Sequence edits in a minibinder designed against a DUF7674 family protein

The target is a DUF7674 family protein from Rhodobacterales.

Target sequence: MINRKQMFEPIIVAYPNFYGKWQEFLDNWAGDLDGLPYYLLISDLVCECSELLSSGRTEELGKIFEVVERWLMEGEPYVKEAAIVGFIEDLQNENLHTGTEPKDFAQYLQSETAFWWGKVEDFWQHGTVLVDDRHQQRKGVNIRSVPD

Starting binder sequence: MKYRLVKVGETTFYFPNGPVVKLAFVLVDEDGNEIPNKFVTIREADAKSEEDYDKILEIKQARLL

Co-folded model of the target and the binder:
Amino acid sequence: MINRKQMFEPIIVAYPNFYGKWQEFLDNWAGDLDGLPYYLLISDLVCECSELLSSGRTEELGKIFEVVERWLMEGEPYVKEAAIVGFIEDLQNENLHTGTEPKDFAQYLQSETAFWWGKVEDFWQHGTVLVDDRHQQRKGVNIRSVPD
Amino acid sequence: MKYRLVKVGETTFYFPNGPVVKLAFVLVDEDGNEIPNKFVTIREADAKSEEDYDKILEIKQARLL
């Protein structure tokens, strides 16, 4: 089970140049490691993914997406949620891209990341809930987003 | 030129383990004009104090410039 304190170790293994961002983050944010603003660091990672694709460094990019796939498969609830509405949601935000757009990343999506990418798209288009309903659909159960 | 982030929206993502709230901001200049395509979000719970909130926004603004 991957917790929030462990999320970025495999990212740095996959993409050693991210170490500088990790150190800067820790230097900026003293305190309990469970309470750090990790979504801020995830946004940095999204920007790095766009830059990697723009510059043709696709091997490192592929390894980063393998780590995000593991966040979804093996993460604690915080880590799974951060993968969905931290990483995937930010990657769908065109403003974080430099010379790329969200659809350029389709080839890097695997089983879990592709599923949740589609769920985030459906949320924005239809207001559907962000829940794993793959088994519930087979039982005929309807799931709806909660209104504001 | 001095810029600042202005809150323009709030989105709640509902998960079985509880909601995640993300706040949306646009960049504006000294005259209050929105800068096109300069849009960021933060997770509300990442800011455990007003000091955290201000610091996160400062970092986000610096990244846009």
């Amino acid at each position: 089970m991957i917790n929030r304190k462990q999320m970025f170790e495999p990212i740095i293994v996959a993409y050693p140049n991210f170490y500088g961002k990790w150190q800067e983050f820790l230097d900026n944010w003293a305190g309990d490691l469970d309470g750090l603003p990790y979504y801020l660091l995830i946004s940095d990672l999204v920007c790095e993914c766009s830059e990697l694709l723009s510059s043709g460094r696709t091997e490192e990019l592929g390894k980063i997406f393998e780590v995000v796939e593991r966040w979804l498969m093996e993460g604690e609830p915080y880590v799974k949620e951060a993968a969905i509405v931290g990483f995937i949601e930010d990657l769908q935000n065109e403003n974080l891209h430099t010379g790329t757009e969200p659809k350029d990343f389709a080839q890097y999506l695997q089983s879990e990341t592709a599923f949740w990418w589609g769920k985030v798209e459906d949320f924005w288009q239809h207001g559907t809930v962000l829940v794993d309903d793959r088994h519930q659909q087979r039982k005929g159960v309807n799931i709806r987003s909660v209104p504001d | 030129m001095k810029y600042r982030l202005v809150k323009v929206g709030e989105t709640t993502f509902y998960f079985p383990n509880g909601p995640v709230v993300k706040l949306a901001f646009v960049l504006v200049d000294e005259d209050g004009n929105e800068i096109p395509n300069k849009f960021v979000t933060i997770r509300e719970a990442d800011a455990k104090s007003e000091e955290d909130y201000d610091k996160i926004l400062e970092i986000k603004q610096a990244r846009l410039l």

All structures and binding outcomes described here are computed predictions, and none comes from an assay.

The first mutant carries D46W and K48Q. In the starting binder, loop residue Asp46 rests against target Pro37 and Tyr39 and hydrogen-bonds to the Tyr39 backbone, while Lys48 bonds to the backbone of target Gly35. The mutant underperforms badly in silico. It cannot be placed reliably on the target, so any explanation is tentative, but these polar contacts may help anchor the loop.

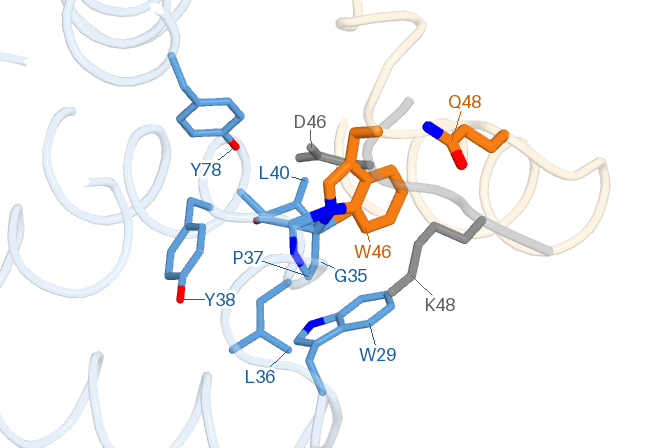
D46W and K48Q near target Gly35, Pro37 and Tyr38, with old side chains in gray, new ones in orange and target residues in blue. In every panel, a dashed line is a polar contact in that particular model; the discussion ignores those that don't recur across predictions.

Y14F and F15L alter the end of the binder's first strand and the following loop. Tyr14 only grazes target Leu130, whereas Phe15 lies against target Glu81, Ile84 and Val85. The modelled interaction gets weaker. Phe14 remains peripheral, and Leu15 reaches Leu130 but loses Ile84, suggesting that leucine fills this largely hydrophobic site less well than an aromatic ring.

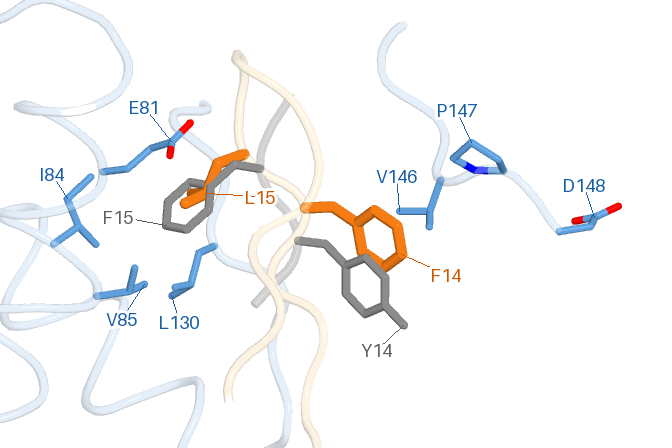
F15L and Y14F with target Glu81, Ile84, Val85 and Leu130.

The next mutant pairs N37A, at a loop residue that brushes target Asn95, with I56L, at a helix residue contacting target Trp29. The pair is predicted to impair binding severely. No dependable binding arrangement emerges, and the modest original contacts do not explain so large an effect.

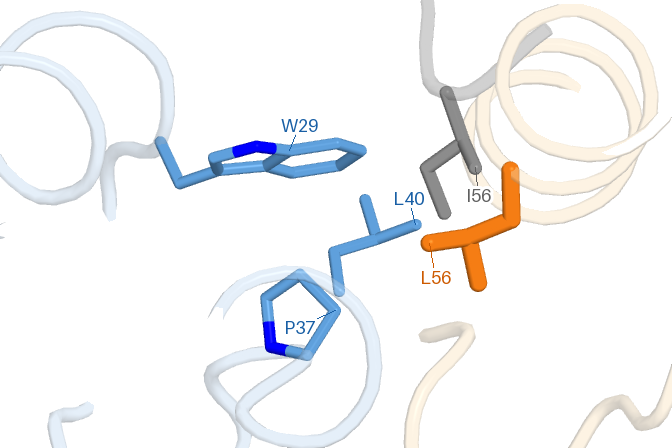
I56L beside target Trp29, Pro37 and Leu40.

R43M and R63E remove two binder arginines. Arg43, on the third strand, lies against target Tyr39 and Tyr78, and Arg63, in the helix, forms a salt bridge with target Asp44. This mutant underperforms the parent sequence in silico. Met43 keeps only Tyr39, and Glu63 sits near target Glu24 and Asp44, where like charges probably repel.

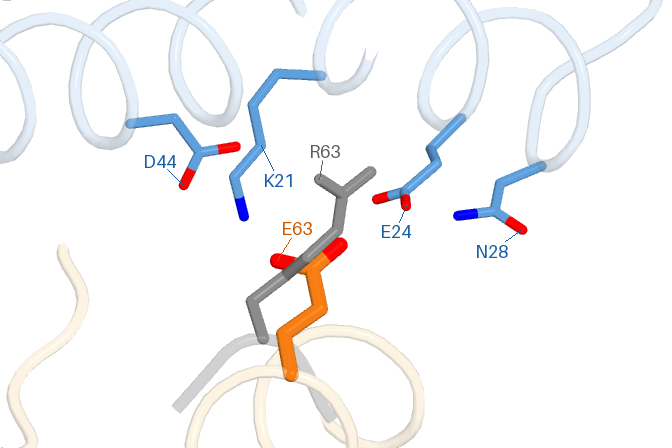
R63E near target Glu24 and Asp44, with the old binder superimposed on the new pose.

N17S changes a loop residue touching target Pro77, and I56F changes the helix residue against target Trp29. Together they are predicted to improve binding, and the mutant becomes the parent sequence. Ser17 adds a hydrogen bond to target Glu81, while Phe56 extends to target Pro37 and Leu40. Either the new bond or the broader nonpolar contact could be responsible.

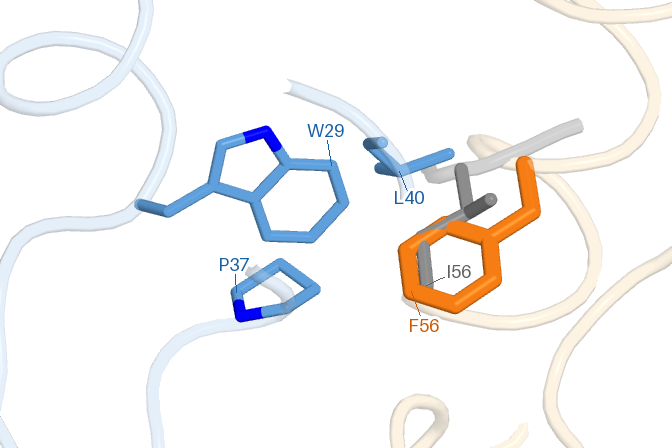
I56F with target Trp29, Pro37 and Leu40.

In the R43L and R63S mutant, the replaced arginines are those contacting target Tyr39 and Asp44, respectively, with Arg63 now also touching Ser43, Cys47 and Leu96. The modelled interaction gets much weaker. Leu43 still meets Tyr39, but Ser63 makes no lasting contact, probably because it is too short to reach the target.

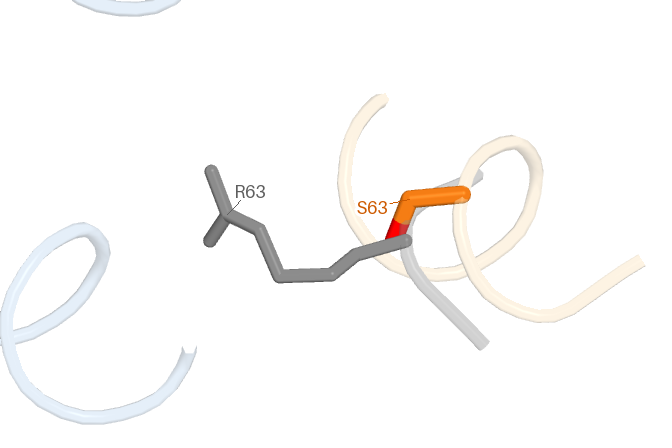
R63S, with the old binder superimposed on the new pose and no target residue near enough to draw.

F39A and R43M both fall on the binder's third strand. Phe39 touches target Asn93 and uses its backbone to bond with Asn93 and Asn95, while Arg43 contacts target Tyr39. These edits are predicted to impair binding. Ala39 retains Asn95 but loses Asn93, and Met43 stays on Tyr39. The cost may lie in the missing ring, the missing charge or both.

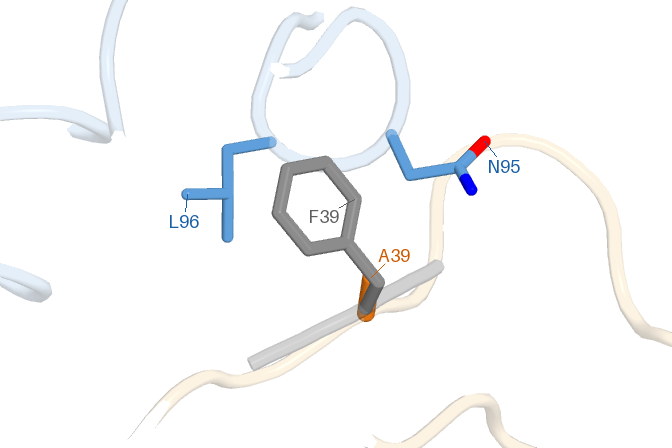
F39A near target Asn95 and Leu96, with the old binder superimposed on the new pose.

F13Y adds a hydroxyl to a first-strand ring that contacts target Val85, Phe123 and Leu130, and S17D replaces the serine bonded to target Glu81. Predicted binding is essentially unchanged, and the parent sequence is retained. Tyr13 keeps the ring contacts and hydrogen-bonds to target Glu89, whereas Asp17 puts a negative charge beside Glu81. A gain and a loss may cancel.

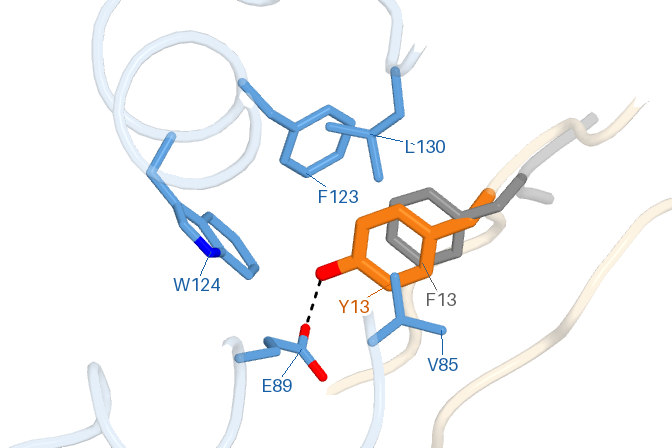
F13Y with target Val85, Glu89, Phe123 and Leu130.

The following mutant combines A45D, F56I and K60A. Loop residue Ala45 has no persistent target contact, Phe56 touches target Trp29, Pro37 and Leu40, and Lys60 hydrogen-bonds to target Ser43. It outperforms the parent sequence in silico and replaces it. Asp45 makes no stable contact, the restored Ile56 keeps Trp29 and Pro37, and Ala60 just reaches Leu40. These local changes do not explain the gain, although binder Tyr14 acquires a backbone hydrogen bond to target Leu130 elsewhere.

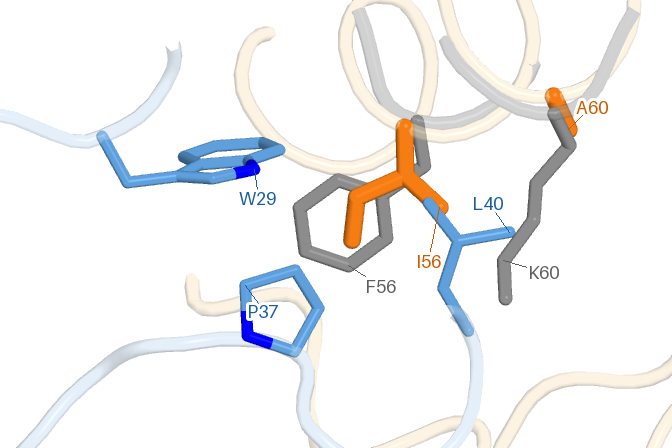
F56I and K60A near target Trp29, Pro37 and Leu40, with the old binder superimposed on the new pose.

F39W enlarges the ring now lying against target Asn95 and Leu96, and R63F replaces the arginine paired with target Asp44. The modelled interaction gets stronger, and both edits pass into the parent sequence. Trp39 keeps the same partners, while Phe63 settles among target Lys21, Phe25, Leu40, Leu41 and Asp44. Covering this partly hydrophobic patch plausibly outweighs the salt bridge, though neither edit is tested alone. Binder Asp46 also gains a salt bridge to target Arg4.

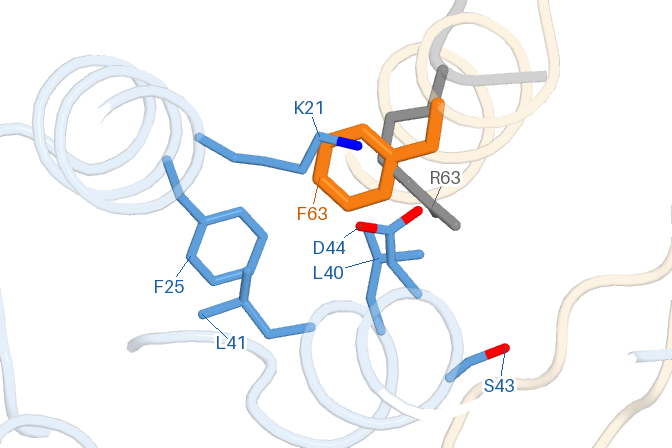
R63F with target Lys21, Phe25, Leu40, Leu41 and Asp44.

Y14I and A60L change a strand residue touching target Pro147 and a helix residue touching target Leu40. The mutant performs about as well as the parent sequence in silico and is not carried forward. Ile14 contacts target Val129 and makes a backbone bond to Leu130, while Leu60 finds no partner beyond Leu40. Binder Asp46 loses its bonds to the target backbone, which may offset any benefit.

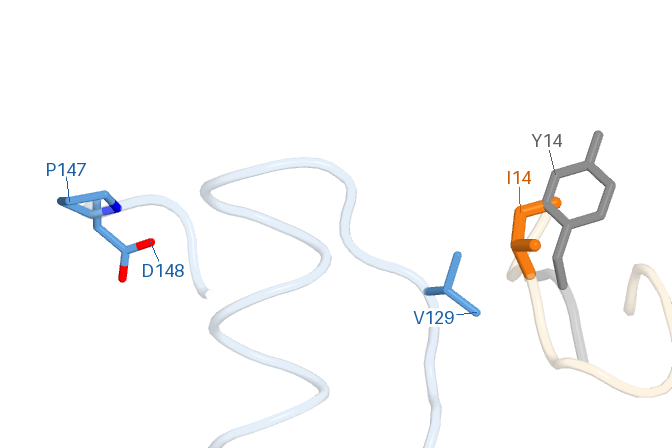
Y14I with target Val129, Pro147 and Asp148.

F15E, K48H and D52Q are introduced together. Phe15 contacts target Glu81, Ile84, Val85 and Leu130, Lys48 skims target Gly35, and Asp52 hydrogen-bonds to target Trp29. The combination is predicted to impair binding sharply. His48 remains marginal, and Gln52 stays against Trp29 but bonds to the Gly35 backbone instead. Glu15 is the likeliest cause, since it gives up the hydrophobic contacts and brings a like charge to Glu81.

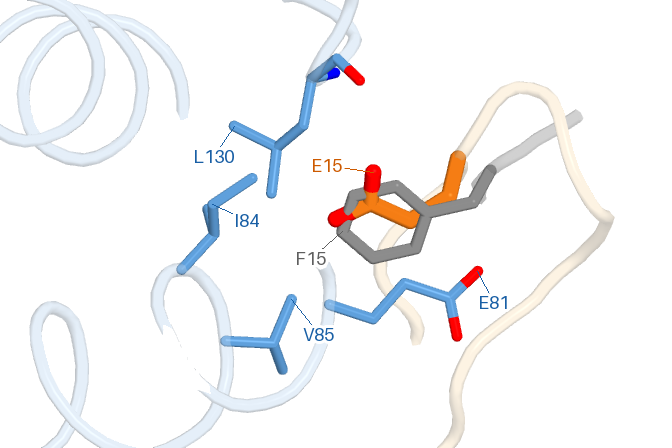
F15E with target Glu81, Ile84, Val85 and Leu130.

The next mutant contains F13S and R43L. Phe13 now spans target Val85, Glu89, Phe123, Trp124 and Leu130, and Arg43 adds a salt bridge with target Glu81 to its contacts with Tyr39 and Tyr78. It underperforms in silico. Ser13 bonds to Glu89 but loses Trp124 and Leu130, and Leu43 retains only Tyr39. One hydrogen bond seems poor compensation for the lost ring and salt bridge.

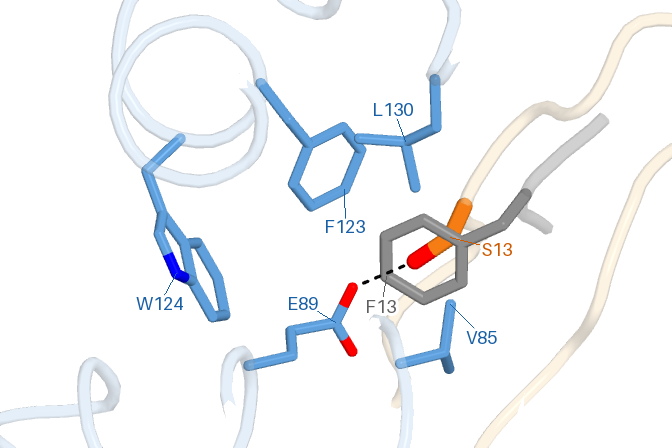
F13S with target Val85, Glu89, Phe123, Trp124 and Leu130.

F13W and F15R replace both phenylalanines flanking target Val85 and Leu130. The modelled interaction becomes far weaker. The binder shifts position, with Trp13 leaving target Phe123 and Trp124 for a site that includes Ile84 and Trp116. Arg15 forms a salt bridge with target Glu81 but has none of the former hydrophobic contacts. As with Glu15, a charge appears to be a poor substitute for the ring, and tryptophan may be too bulky for the original site.

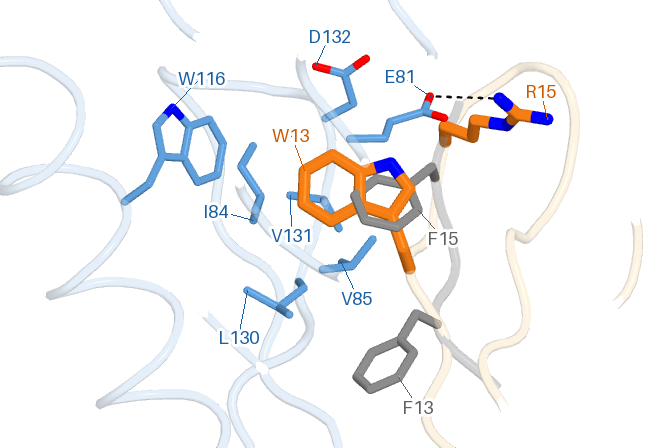
F13W and F15R with target Glu81, Ile84, Val85, Trp116 and Leu130.

R43W and K55F put aromatic rings in place of the arginine paired with target Glu81 and a helix lysine that touches target Trp29 and bonds to the Asn28 backbone. The pair is predicted to impair binding. Trp43 preserves contact with target Tyr39 and Tyr78, and Phe55 lies against Asn28 and Trp29. Both polar interactions disappear, suggesting that nonpolar contact alone is insufficient at one or both positions.

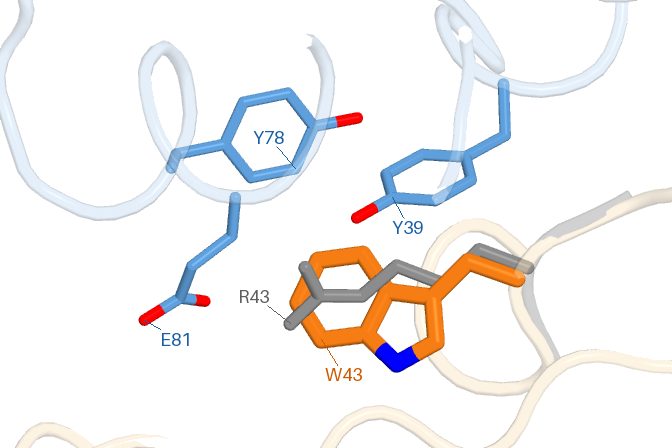
R43W with target Tyr39, Tyr78 and Glu81.

I42P and R43Y alter adjacent third-strand residues, Ile42 against target Leu40 and Arg43 against target Tyr39, Tyr78 and Glu81. The mutant underperforms by a wide margin in silico. Tyr43 keeps both tyrosines but lacks the salt bridge, Pro42 hardly reaches Leu40, and binder Thr41 loses its backbone bond to target Ser43. Proline, which lacks a backbone amide hydrogen, probably distorts the strand.

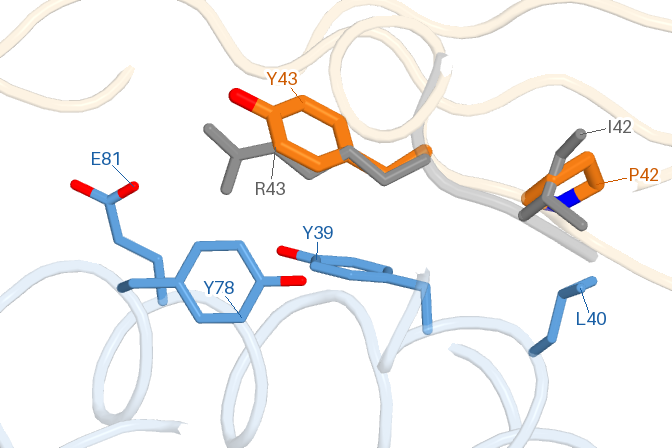
R43Y and I42P with target Tyr39, Leu40, Tyr78 and Glu81.

K22Q and K55L remove two binder lysines. Lys22, on the second strand, forms salt bridges with target Glu89 and Asp90 and bonds to the Val85 backbone, while Lys55 engages target Asn28 and Trp29. These edits are predicted to impair binding greatly. Gln22 hydrogen-bonds to the same partners, and Leu55 keeps only Trp29. The acidic pair probably needs a positive charge, though the lost Asn28 bond may also contribute.

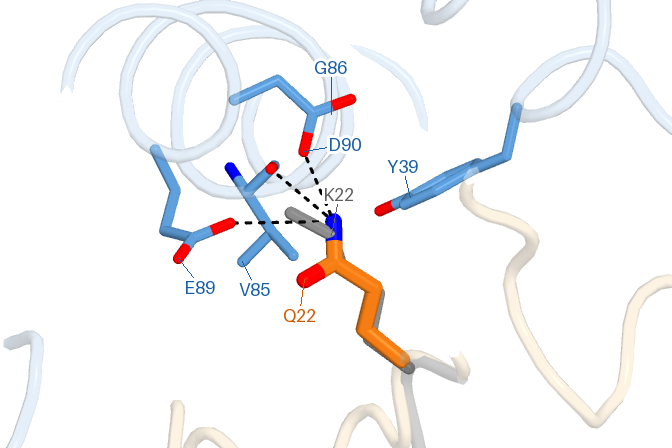
K22Q with target Val85, Glu89 and Asp90.

The best design overall is the parent sequence established by F39W and R63F, which also carries N17S, A45D and K60A. It far outperforms the starting binder in silico, and its interface is predicted with confidence.

Final binder sequence: MKYRLVKVGETTFYFPSGPVVKLAFVLVDEDGNEIPNKWVTIREDDAKSEEDYDKILEIAQAFLL

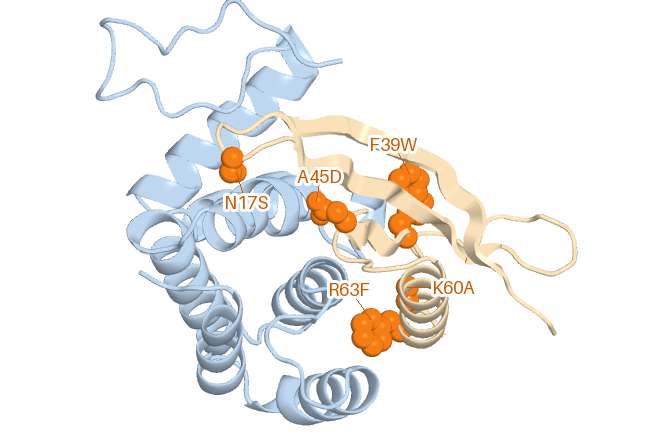
The final complex, with the target in pale blue, the binder in pale orange and side chains that differ from the start as orange spheres.

Because every mutant combines edits, preferences at single positions remain inferences. The predictions favor phenylalanines at binder positions 13 and 15 over the hydrophobic surface around target Ile84, Val85, Phe123 and Leu130, with tyrosine apparently tolerated at 13. They also favor Phe63 near target Phe25 and Leu41, Trp39 against target Asn95 and Leu96, and nonpolar Ile42, Ile56 and Ile59 along target Trp29 and Leu40.

The favored polar contacts join binder Lys22 to target Glu89 and Asp90, Arg43 and Ser17 to Glu81, Lys55 to the Asn28 backbone, and Asp46 to Arg4 and the Tyr39 backbone. Every mutant lacking Arg43 underperforms in silico. The predictions also argue against either charge at binder position 15, serine or tryptophan at 13, proline at 42, a small or acidic residue at 63, and neutral replacements for the lysines at 22 and 55.